Point mutants of a minibinder designed against ArsD

Target sequence: MPKKMEIFDPAMCCSTGICGPSVDPALVRFAADLQWLRQKGVEVRRYNLSQEPAAFAENQLVRDKLATDSTSCLPLILVNGVLKSTAGYPTRQQLAEMAQVSYDPAHDAPPASPETAPTLASLPLAGDKSNGGEQCC

Starting binder sequence: SLRRWAGRAAQRIAQNHPEVHHEPSVRRRMRMVIRLAIRRARRAGYSRRDIRRMIRMIREAFRRAPGGNLLHAIVYILAN

Here is the predicted structure of the unmutated complex.
Amino acid sequence: MPKKMEIFDPAMCCSTGICGPSVDPALVRFAADLQWLRQKGVEVRRYNLSQEPAAFAENQLVRDKLATDSTSCLPLILVNGVLKSTAGYPTRQQLAEMAQVSYDPAHDAPPASPETAPTLASLPLAGDKSNGGEQCC
Amino acid sequence: SLRRWAGRAAQRIAQNHPEVHHEPSVRRRMRMVIRLAIRRARRAGYSRRDIRRMIRMIREAFRRAPGGNLLHAIVYILAN
């Protein structure tokens, strides 16, 4: 069965990891890991609190976490509606475990060096839109 | 619906009025949002009764949001 992963990002999150003049390597790595999940057949949707507050409001689990823990619980990661992670950006291997897709370290591991993280040249707006990236920072 | 409209109006206020985010007083921040939301609702043709309902939604949302956080309040408006 296909898996649907929903990520509920804080307002300051750039989905691309590039926020004006600065680049957050952890967010760039996470965006690449989500693209890798999409290539494995996982449906990935991202919602940013400042751009898509309706998506947060429509999900009772998200509303309940915000009421209990405030925005410090973000990002929230749900797989098929079940909460799998709060307040952090899991590794590619952890994401594969959550989504129950195979992970072969010999072939699937992300680049080891931050210098391979994309800059402007490798940031096409090719994905569909989830969102939010252009208004971070 | 009025709830959905009010939430989108508050979202546009947050986007277009950065001074709201910088106001440290929760009460003044809420009043800034209410004043701007009233102007938008009047331009959109909402009745006085609907505007009063919108104001109550906004006040309740700011009361529930920790620290009167505007983005939290928007989520609460849209959820109700």
């Amino acid at each position: 069965m296909p898996k649907k992963m929903e990520i509920f990002d804080p307002a300051m999150c750039c989905s691309t990891g590039i926020c004006g003049p600065s680049v957050d390597p952890a967010l760039v790595r996470f965006a690449a890991d989500l693209q890798w999940l999409r290539q494995k057949g996982v449906e990935v949707r991202r919602y940013n609190l400042s751009q898509e507050p309706a998506a947060f409001a429509e999900n009772q689990l998200v509303r309940d976490k915000l009421a209990t823990d405030s925005t410090s619980c973000l990002p929230l990661i749900l797989v098929n509606g079940v909460l799998k992670s709060t307040a952090g950006y899991p590794t590619r291997q952890q994401l594969a475990e959550m989504a129950q897709v195979s992970y072969d370290p010999a072939h699937d591991a992300p680049p080891a060096s931050p210098e391979t993280a994309p800059t402007l040249a490798s940031l096409p707006l090719a994905g569909d839109k989830s969102n939010g990236g252009e208004q971070c920072c | 619906s009025l709830r959905r409209w009010a939430g989108r109006a508050a979202q546009r206020i947050a986007q277009n009025h950065p001074e709201v985010h910088h106001e440290p007083s929760v009460r003044r921040r809420m009043r800034m949002v209410i004043r701007l939301a009233i102007r938008r609702a009047r331009r959109a043709g909402y009745s006085r009764r609907d505007i009063r309902r919108m104001i109550r939604m906004i006040r309740e949302a700011f009361r529930r949001a920790p620290g009167g956080n505007l983005l939290h309040a928007i989520v609460y408006i849209l959820a109700n």

The target was the arsenical resistance operon repressor ArsD from Desulfurivibrio. The site ran from its Leu49–Gln51 loop across a helical surface bearing Pro53, Ala54, Phe56, Ala57 and Leu66. The 80-residue starting binder met it mainly through helix 5: Leu71 lay against target Leu49 and Ser50, His72 against Leu66, Ile74 against Pro53, Val75 against Phe56 and Ala57, and Leu78 against Pro53 and Ala54. From binder helix 1, Gln11 hydrogen-bonded to the backbone of target Gln51 and rested on Pro53.

All structures and binding effects came from computed models, and none was measured. Each mutant was made from, and compared with, the best design up to that point, called the working design.

Ile74 to Phe weakened predicted binding. The isoleucine, in helix 5, had rested on target Pro53, whereas the mutant could not be placed reliably on the target. The aromatic ring may have been too bulky for the space beside the proline.

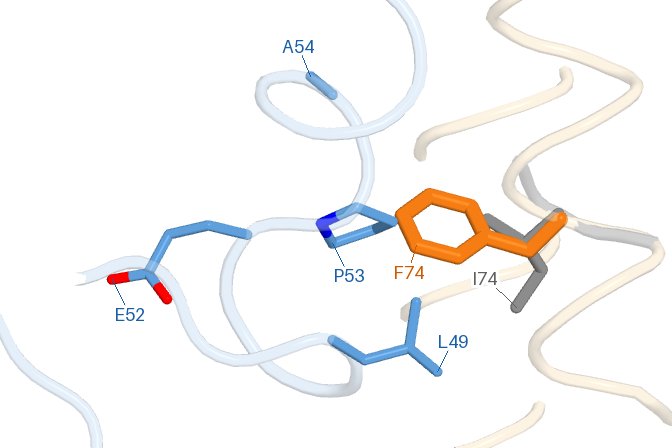
Ile74 to Phe overlaid on the earlier design's pose near target Leu49, Glu52, Pro53 and Ala54, with the old side chain gray, the new one orange and target residues blue. Here and below, any dashes link polar atoms that lie close in one sampled model; the text goes by what most predictions agree on, which may be fewer bonds.

The mutant carrying Ala79 to Lys fell short of the working design in predicted binding. This helix 5 alanine had only grazed target Ala57 and Arg63, and with lysine the binding geometry became uncertain. A long, positive side chain near the arginine could have brought both crowding and repulsion.

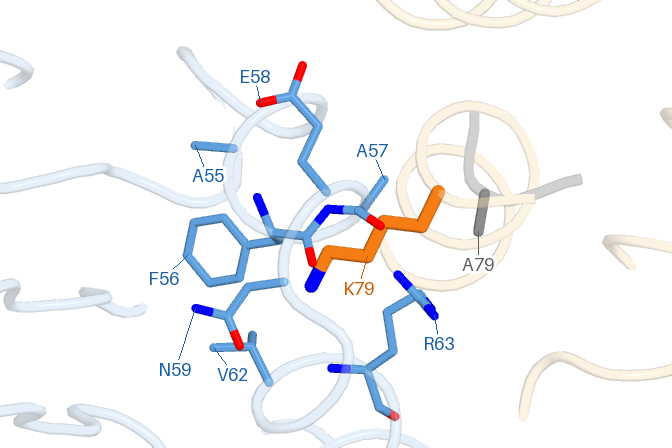
Ala79 to Lys overlaid on the earlier design's pose near target Phe56, Ala57, Glu58 and Arg63.

Leu78 to Tyr appeared to enhance affinity in the models. Both side chains lay against target Pro53 and Ala54, so no new partner accounted for the gain. Aromatic rings often sit well on proline, although the contacts did not establish this as the cause. Tyr78 entered the working design.

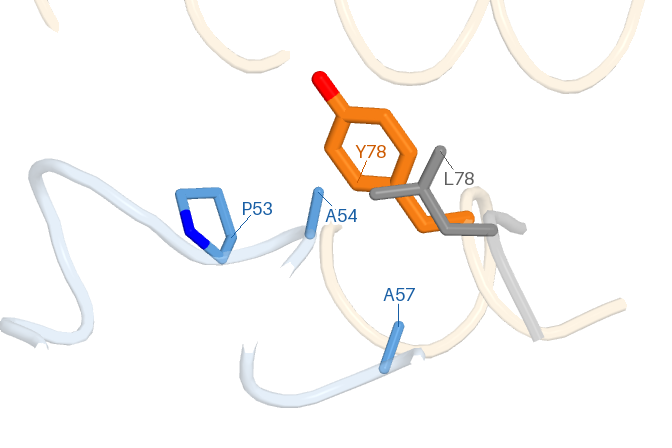
Leu78 to Tyr beside target Pro53, Ala54 and Ala57.

Ser25 to Asn had no appreciable effect on predicted binding. Neither residue at this binder loop position made sustained contact with the target, which probably made the exchange of small polar side chains immaterial. Ser25 was kept.

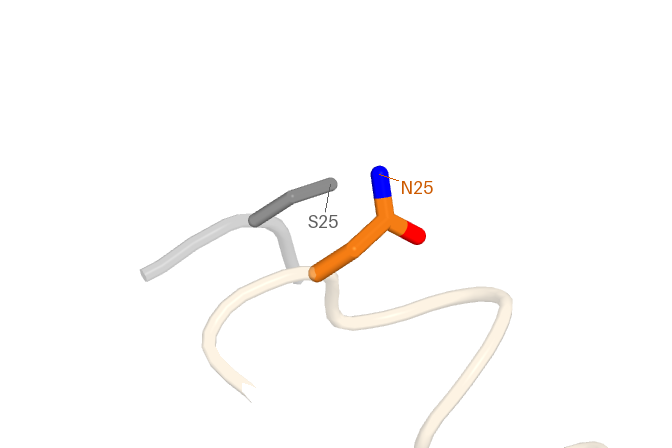
Ser25 to Asn, with no target residue close enough to be drawn.

Gln15 to Leu weakened computed binding. The glutamine, in helix 1, had made only glancing contact with target Ser50 and Gln51, yet the mutant gave no dependable model of the complex. An amide may suit this polar edge better than a hydrocarbon, though such light contacts left the reason unclear.

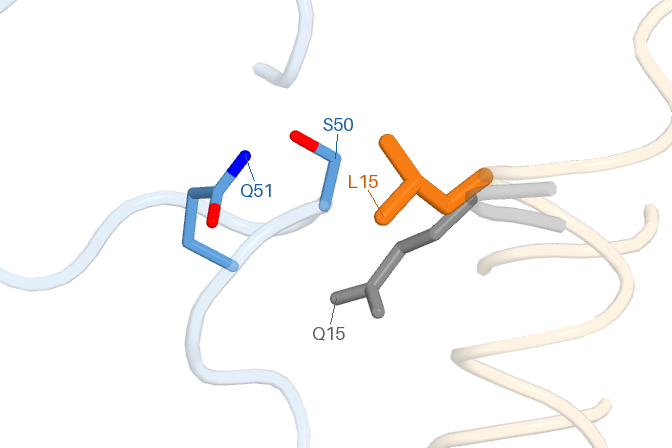
Gln15 to Leu beside target Ser50 and Gln51.

The Tyr76 to Phe mutant outperformed the working design in predicted binding. The tyrosine, in helix 5, had just brushed target Ala67, whereas phenylalanine settled against Arg63, Leu66 and Ala67. Binder Pro66 also gained contact with target Leu66 and Ala67. Removing the hydroxyl plausibly let the ring lie closer to a largely nonpolar surface, including the aliphatic stem of the arginine. Phe76 was carried forward alongside Tyr78.

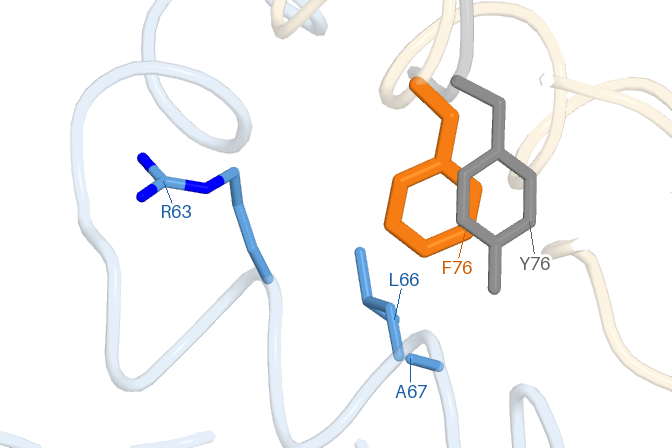
Tyr76 to Phe beside target Arg63, Leu66 and Ala67.

Pro66 to Arg seemed to diminish predicted affinity. In this binder loop, proline had lain against target Leu66 and Ala67; arginine instead contacted Thr68 and Ser70 and hydrogen-bonded to the Thr68 backbone. Meanwhile, binder His72 lost target Thr71, and binder Phe76 lost target Leu66. The new hydrogen bond apparently did not make up for the disturbed packing, and the proline stayed.

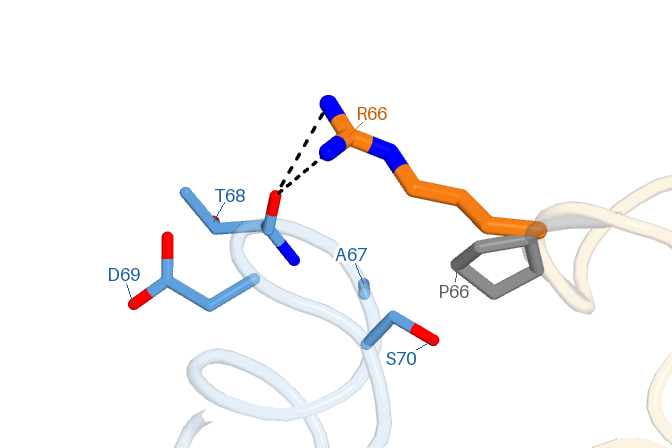
Pro66 to Arg near target Ala67, Thr68, Asp69 and Ser70, with the old binder overlaid on the new pose.

His72 to Ile greatly improved predicted binding. Both residues at this helix 5 position contacted target Leu66, Ser70 and Thr71, but a branched hydrocarbon probably fitted the leucine and the threonine methyl group better than a polar imidazole. Elsewhere, binder Gln11 regained its hydrogen bond to the target Gln51 backbone and binder Pro66 reached target Ser70, while Phe76 lost target Leu66. Some of the benefit may therefore have come from a reseating of the binder. Ile72 joined Phe76 and Tyr78 in the working design.

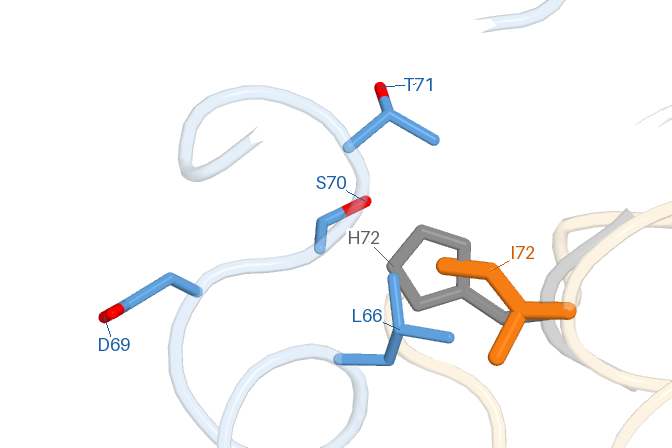
His72 to Ile beside target Leu66, Asp69, Ser70 and Thr71.

Ala79 to Gly left predicted binding essentially unchanged. The alanine had by now come to rest on target Ala57, while glycine only skimmed Ala57 and Arg63, and binder Phe76 recovered contact with target Leu66. Together with the lysine result, this suggested that staying small mattered more here than the methyl group itself. Ala79 was retained.

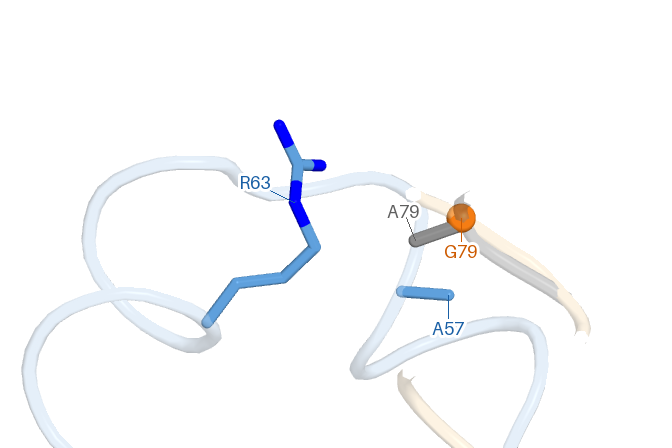
Ala79 to Gly beside target Ala57 and Arg63.

The binder carrying His22 to Phe matched the working design in computed binding. Neither ring at this helix 2 position engaged the target consistently, so the added hydrophobicity presumably had nothing to act on. The mutation was not adopted.

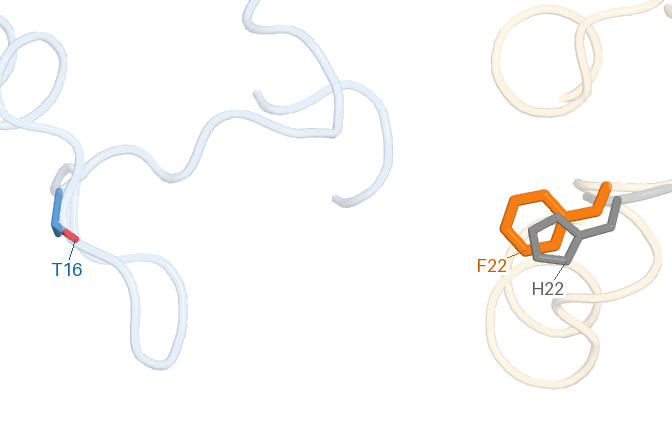
His22 to Phe near target Thr16.

Leu71 to Phe seemed to leave modelled affinity intact. The phenylalanine kept this helix 5 position's contacts with target Leu49 and Ser50 and extended to target Ala11. There was evidently room for a larger hydrophobic group, but the extra reach brought no clear advantage, and Leu71 remained.

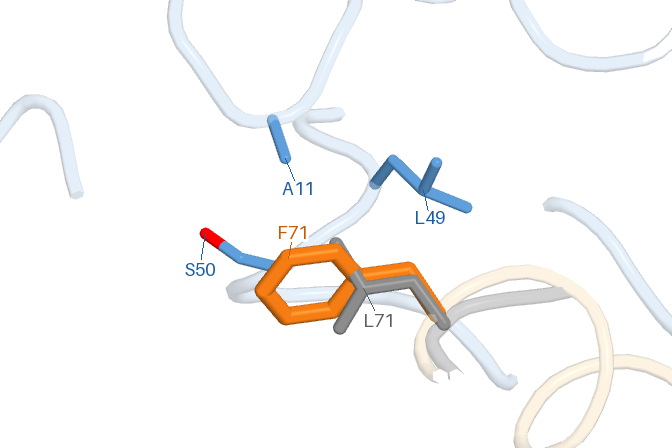
Leu71 to Phe beside target Ala11, Leu49 and Ser50.

Tyr78 to Leu, a return to the starting residue, had no clear effect on predicted binding. Leucine covered target Pro53 and Ala54 as tyrosine had, and binder Ala79 gained contact with target Arg63. The earlier advantage of tyrosine was thus not reproduced, perhaps because Phe76 and Ile72 now secured the helix. Tyr78 stayed in the working design.

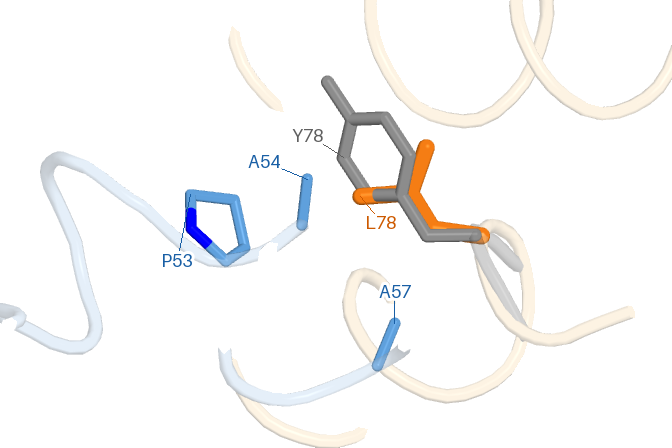
Tyr78 to Leu beside target Pro53, Ala54 and Ala57.

Ile74 to Thr left computed binding about the same. Threonine preserved the contact with target Pro53, and binder Ala79 again reached target Arg63. Since threonine shares the β-branching of isoleucine, and phenylalanine had fared worse, compact shape seemed more important here than strict hydrophobicity. Ile74 was kept.

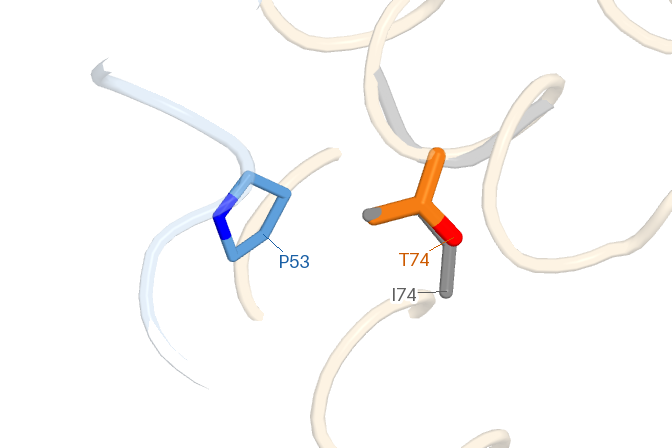
Ile74 to Thr beside target Pro53.

The Val75 to Arg mutant fell far below the working design in predicted binding. The valine had occupied the middle of the helix 5 interface, against target Pro53, Phe56, Ala57 and Leu66, and with arginine no reliable bound arrangement emerged. This nonpolar patch probably offered neither room for the long side chain nor a partner for its charge.

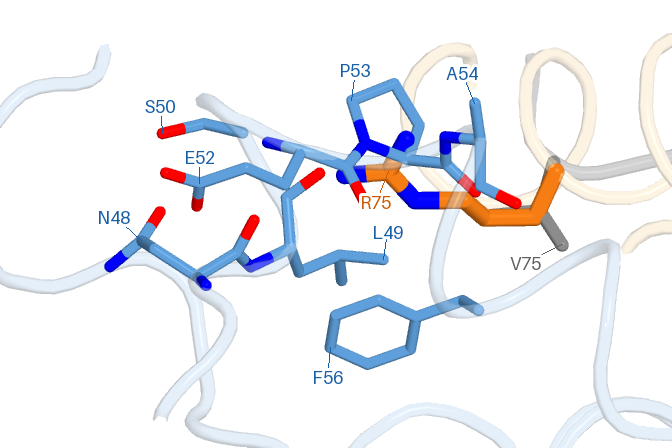
Val75 to Arg overlaid on the earlier design's pose near target Leu49, Ser50, Glu52, Pro53 and Phe56.

Phe76 to Pro appeared to diminish affinity sharply in the models. The ring had lain against target Arg63 and Ala67, whereas proline made no lasting target contact. Binder Val75 lost target Pro53 and Leu66, binder Ala79 lost target Ala57, and both picked up Arg63. Proline lacks the backbone NH needed for helical hydrogen bonding, so it likely distorted helix 5 as well as removing the aromatic contact.

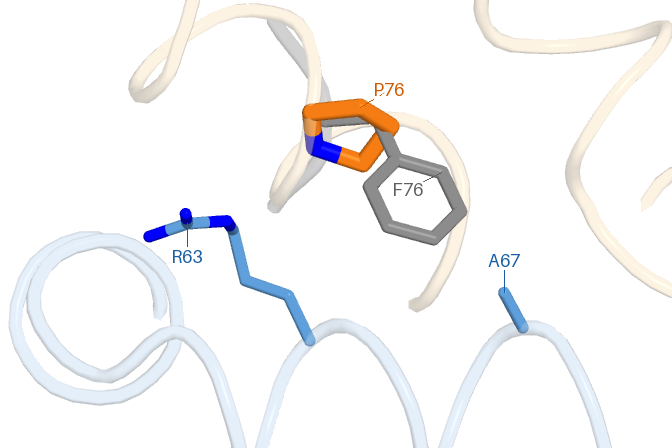
Phe76 to Pro beside target Arg63 and Ala67.

Tyr78 to Met made little difference to predicted binding. Methionine also rested on target Pro53 and Ala54, while binder Ala79 gained target Arg63 and Val75 lost target Leu66. In this background, various sizeable, largely nonpolar side chains seemed able to cover the patch. Tyr78 was again retained.

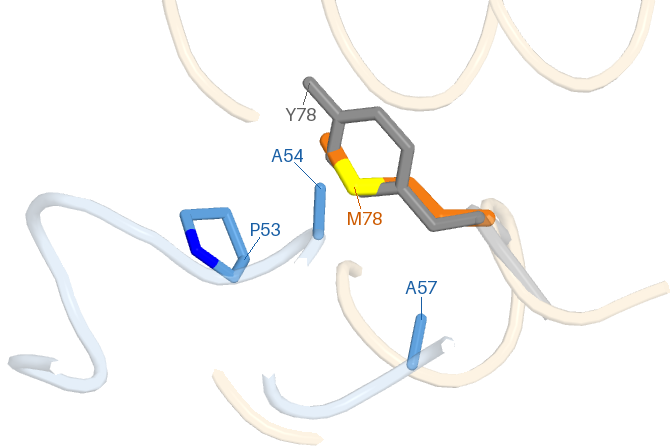
Tyr78 to Met beside target Pro53, Ala54 and Ala57.

Pro18 to Glu left modelled binding practically unchanged. Neither residue at this helix 2 position held a stable contact with the target, so the new negative charge apparently found no useful partner. The proline was kept.

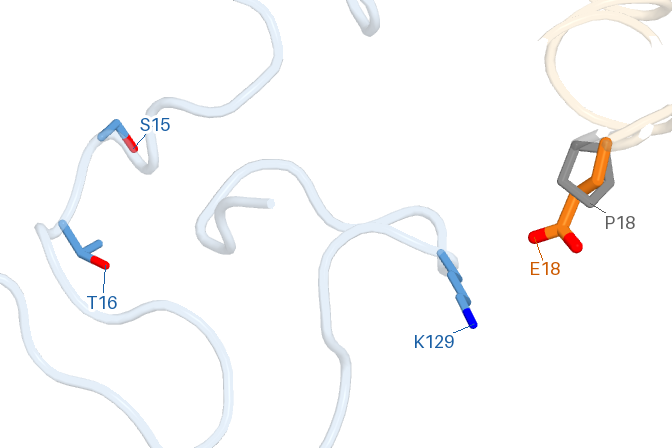
Pro18 to Glu near target Ser15, Thr16 and Lys129.

The binder carrying Gln11 to Pro greatly underperformed the working design in predicted binding. The glutamine had hydrogen-bonded to the target Gln51 backbone and lain against Pro53; proline lost that bond and only grazed Pro53. Binder Tyr78 gained target Ala57, while Val75 lost target Leu66. Both the missing hydrogen bond and disruption of helix 1 could have contributed, and this mutant did not separate them.

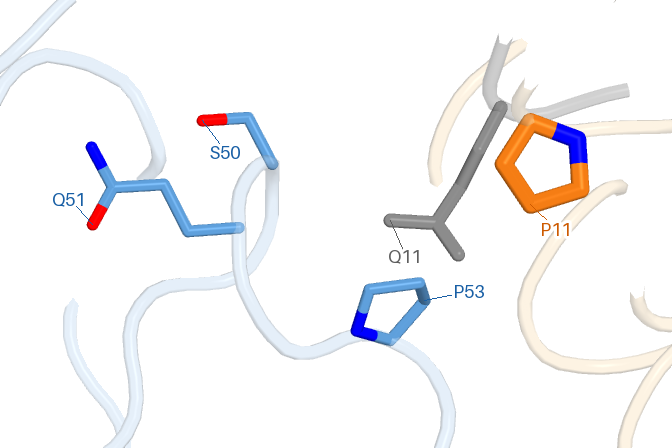
Gln11 to Pro beside target Ser50, Gln51 and Pro53.

Val75 to Leu seemed to diminish computed affinity. Firm contact with target Pro53, Phe56, Ala57 and Leu66 gave way to light touches on those residues and on Leu49 and Arg63, and binder Phe76 lost target Arg63. Even an uncharged, modestly longer side chain may have held the helix off the surface, suggesting that size had also contributed to the arginine result.

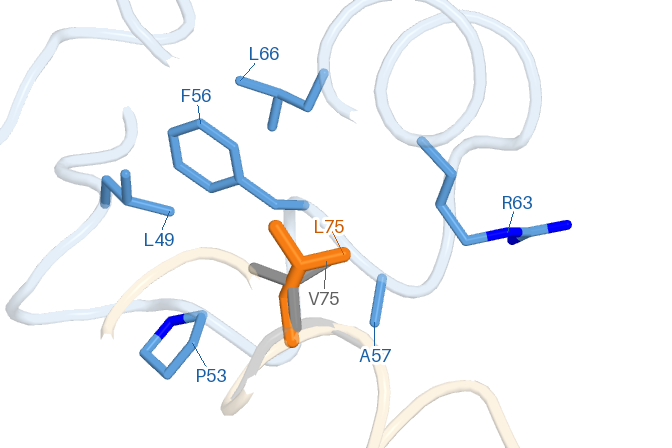
Val75 to Leu beside target Leu49, Pro53, Phe56, Ala57, Arg63 and Leu66.

The best design overall combined Leu78 to Tyr, Tyr76 to Phe and His72 to Ile. Its interface was modelled with confidence, and its predicted binding was far better than that of the starting binder.

Final binder sequence: SLRRWAGRAAQRIAQNHPEVHHEPSVRRRMRMVIRLAIRRARRAGYSRRDIRRMIRMIREAFRRAPGGNLLIAIVFIYAN

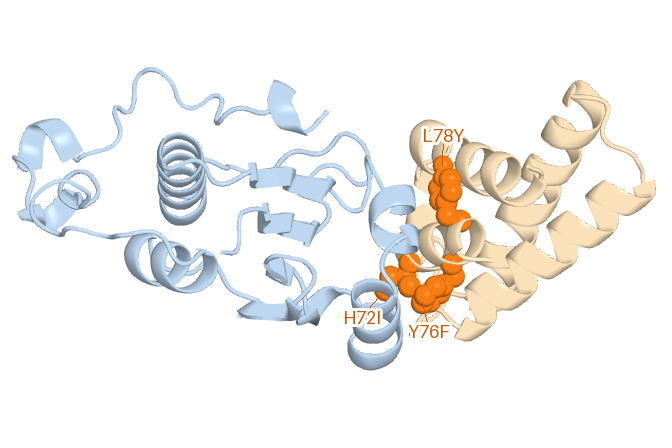
The whole final complex, with the target pale blue, the binder pale orange and the side chains that differ from the start as orange spheres.

The predictions favored a closely fitting, mostly nonpolar face on binder helix 5. At its center, they preferred the compact Val75 over target Pro53, Phe56, Ala57 and Leu66. They also favored a branched hydrophobic residue at binder position 72, where isoleucine against target Leu66, Ser70 and Thr71 gave the largest gain, and an aromatic ring without a hydroxyl at position 76, against target Arg63 and Ala67. Flanking this face, the models preferred binder Gln11, with its hydrogen bond to the target Gln51 backbone, along with Gln15 and the loop residue Pro66.

Other binder positions allowed more choice: leucine or phenylalanine at 71, a compact β-branched residue at 74, alanine or glycine at 79 and, once Ile72 and Phe76 were present, tyrosine, leucine or methionine at 78. The mutations at 18, 22 and 25, which lacked sustained target contact, offered no predicted gain. The predictions argued against extra bulk at 74 or 75, long positive side chains at 66, 75 or 79, leucine at 15, and proline at the helical contact positions 11 and 76.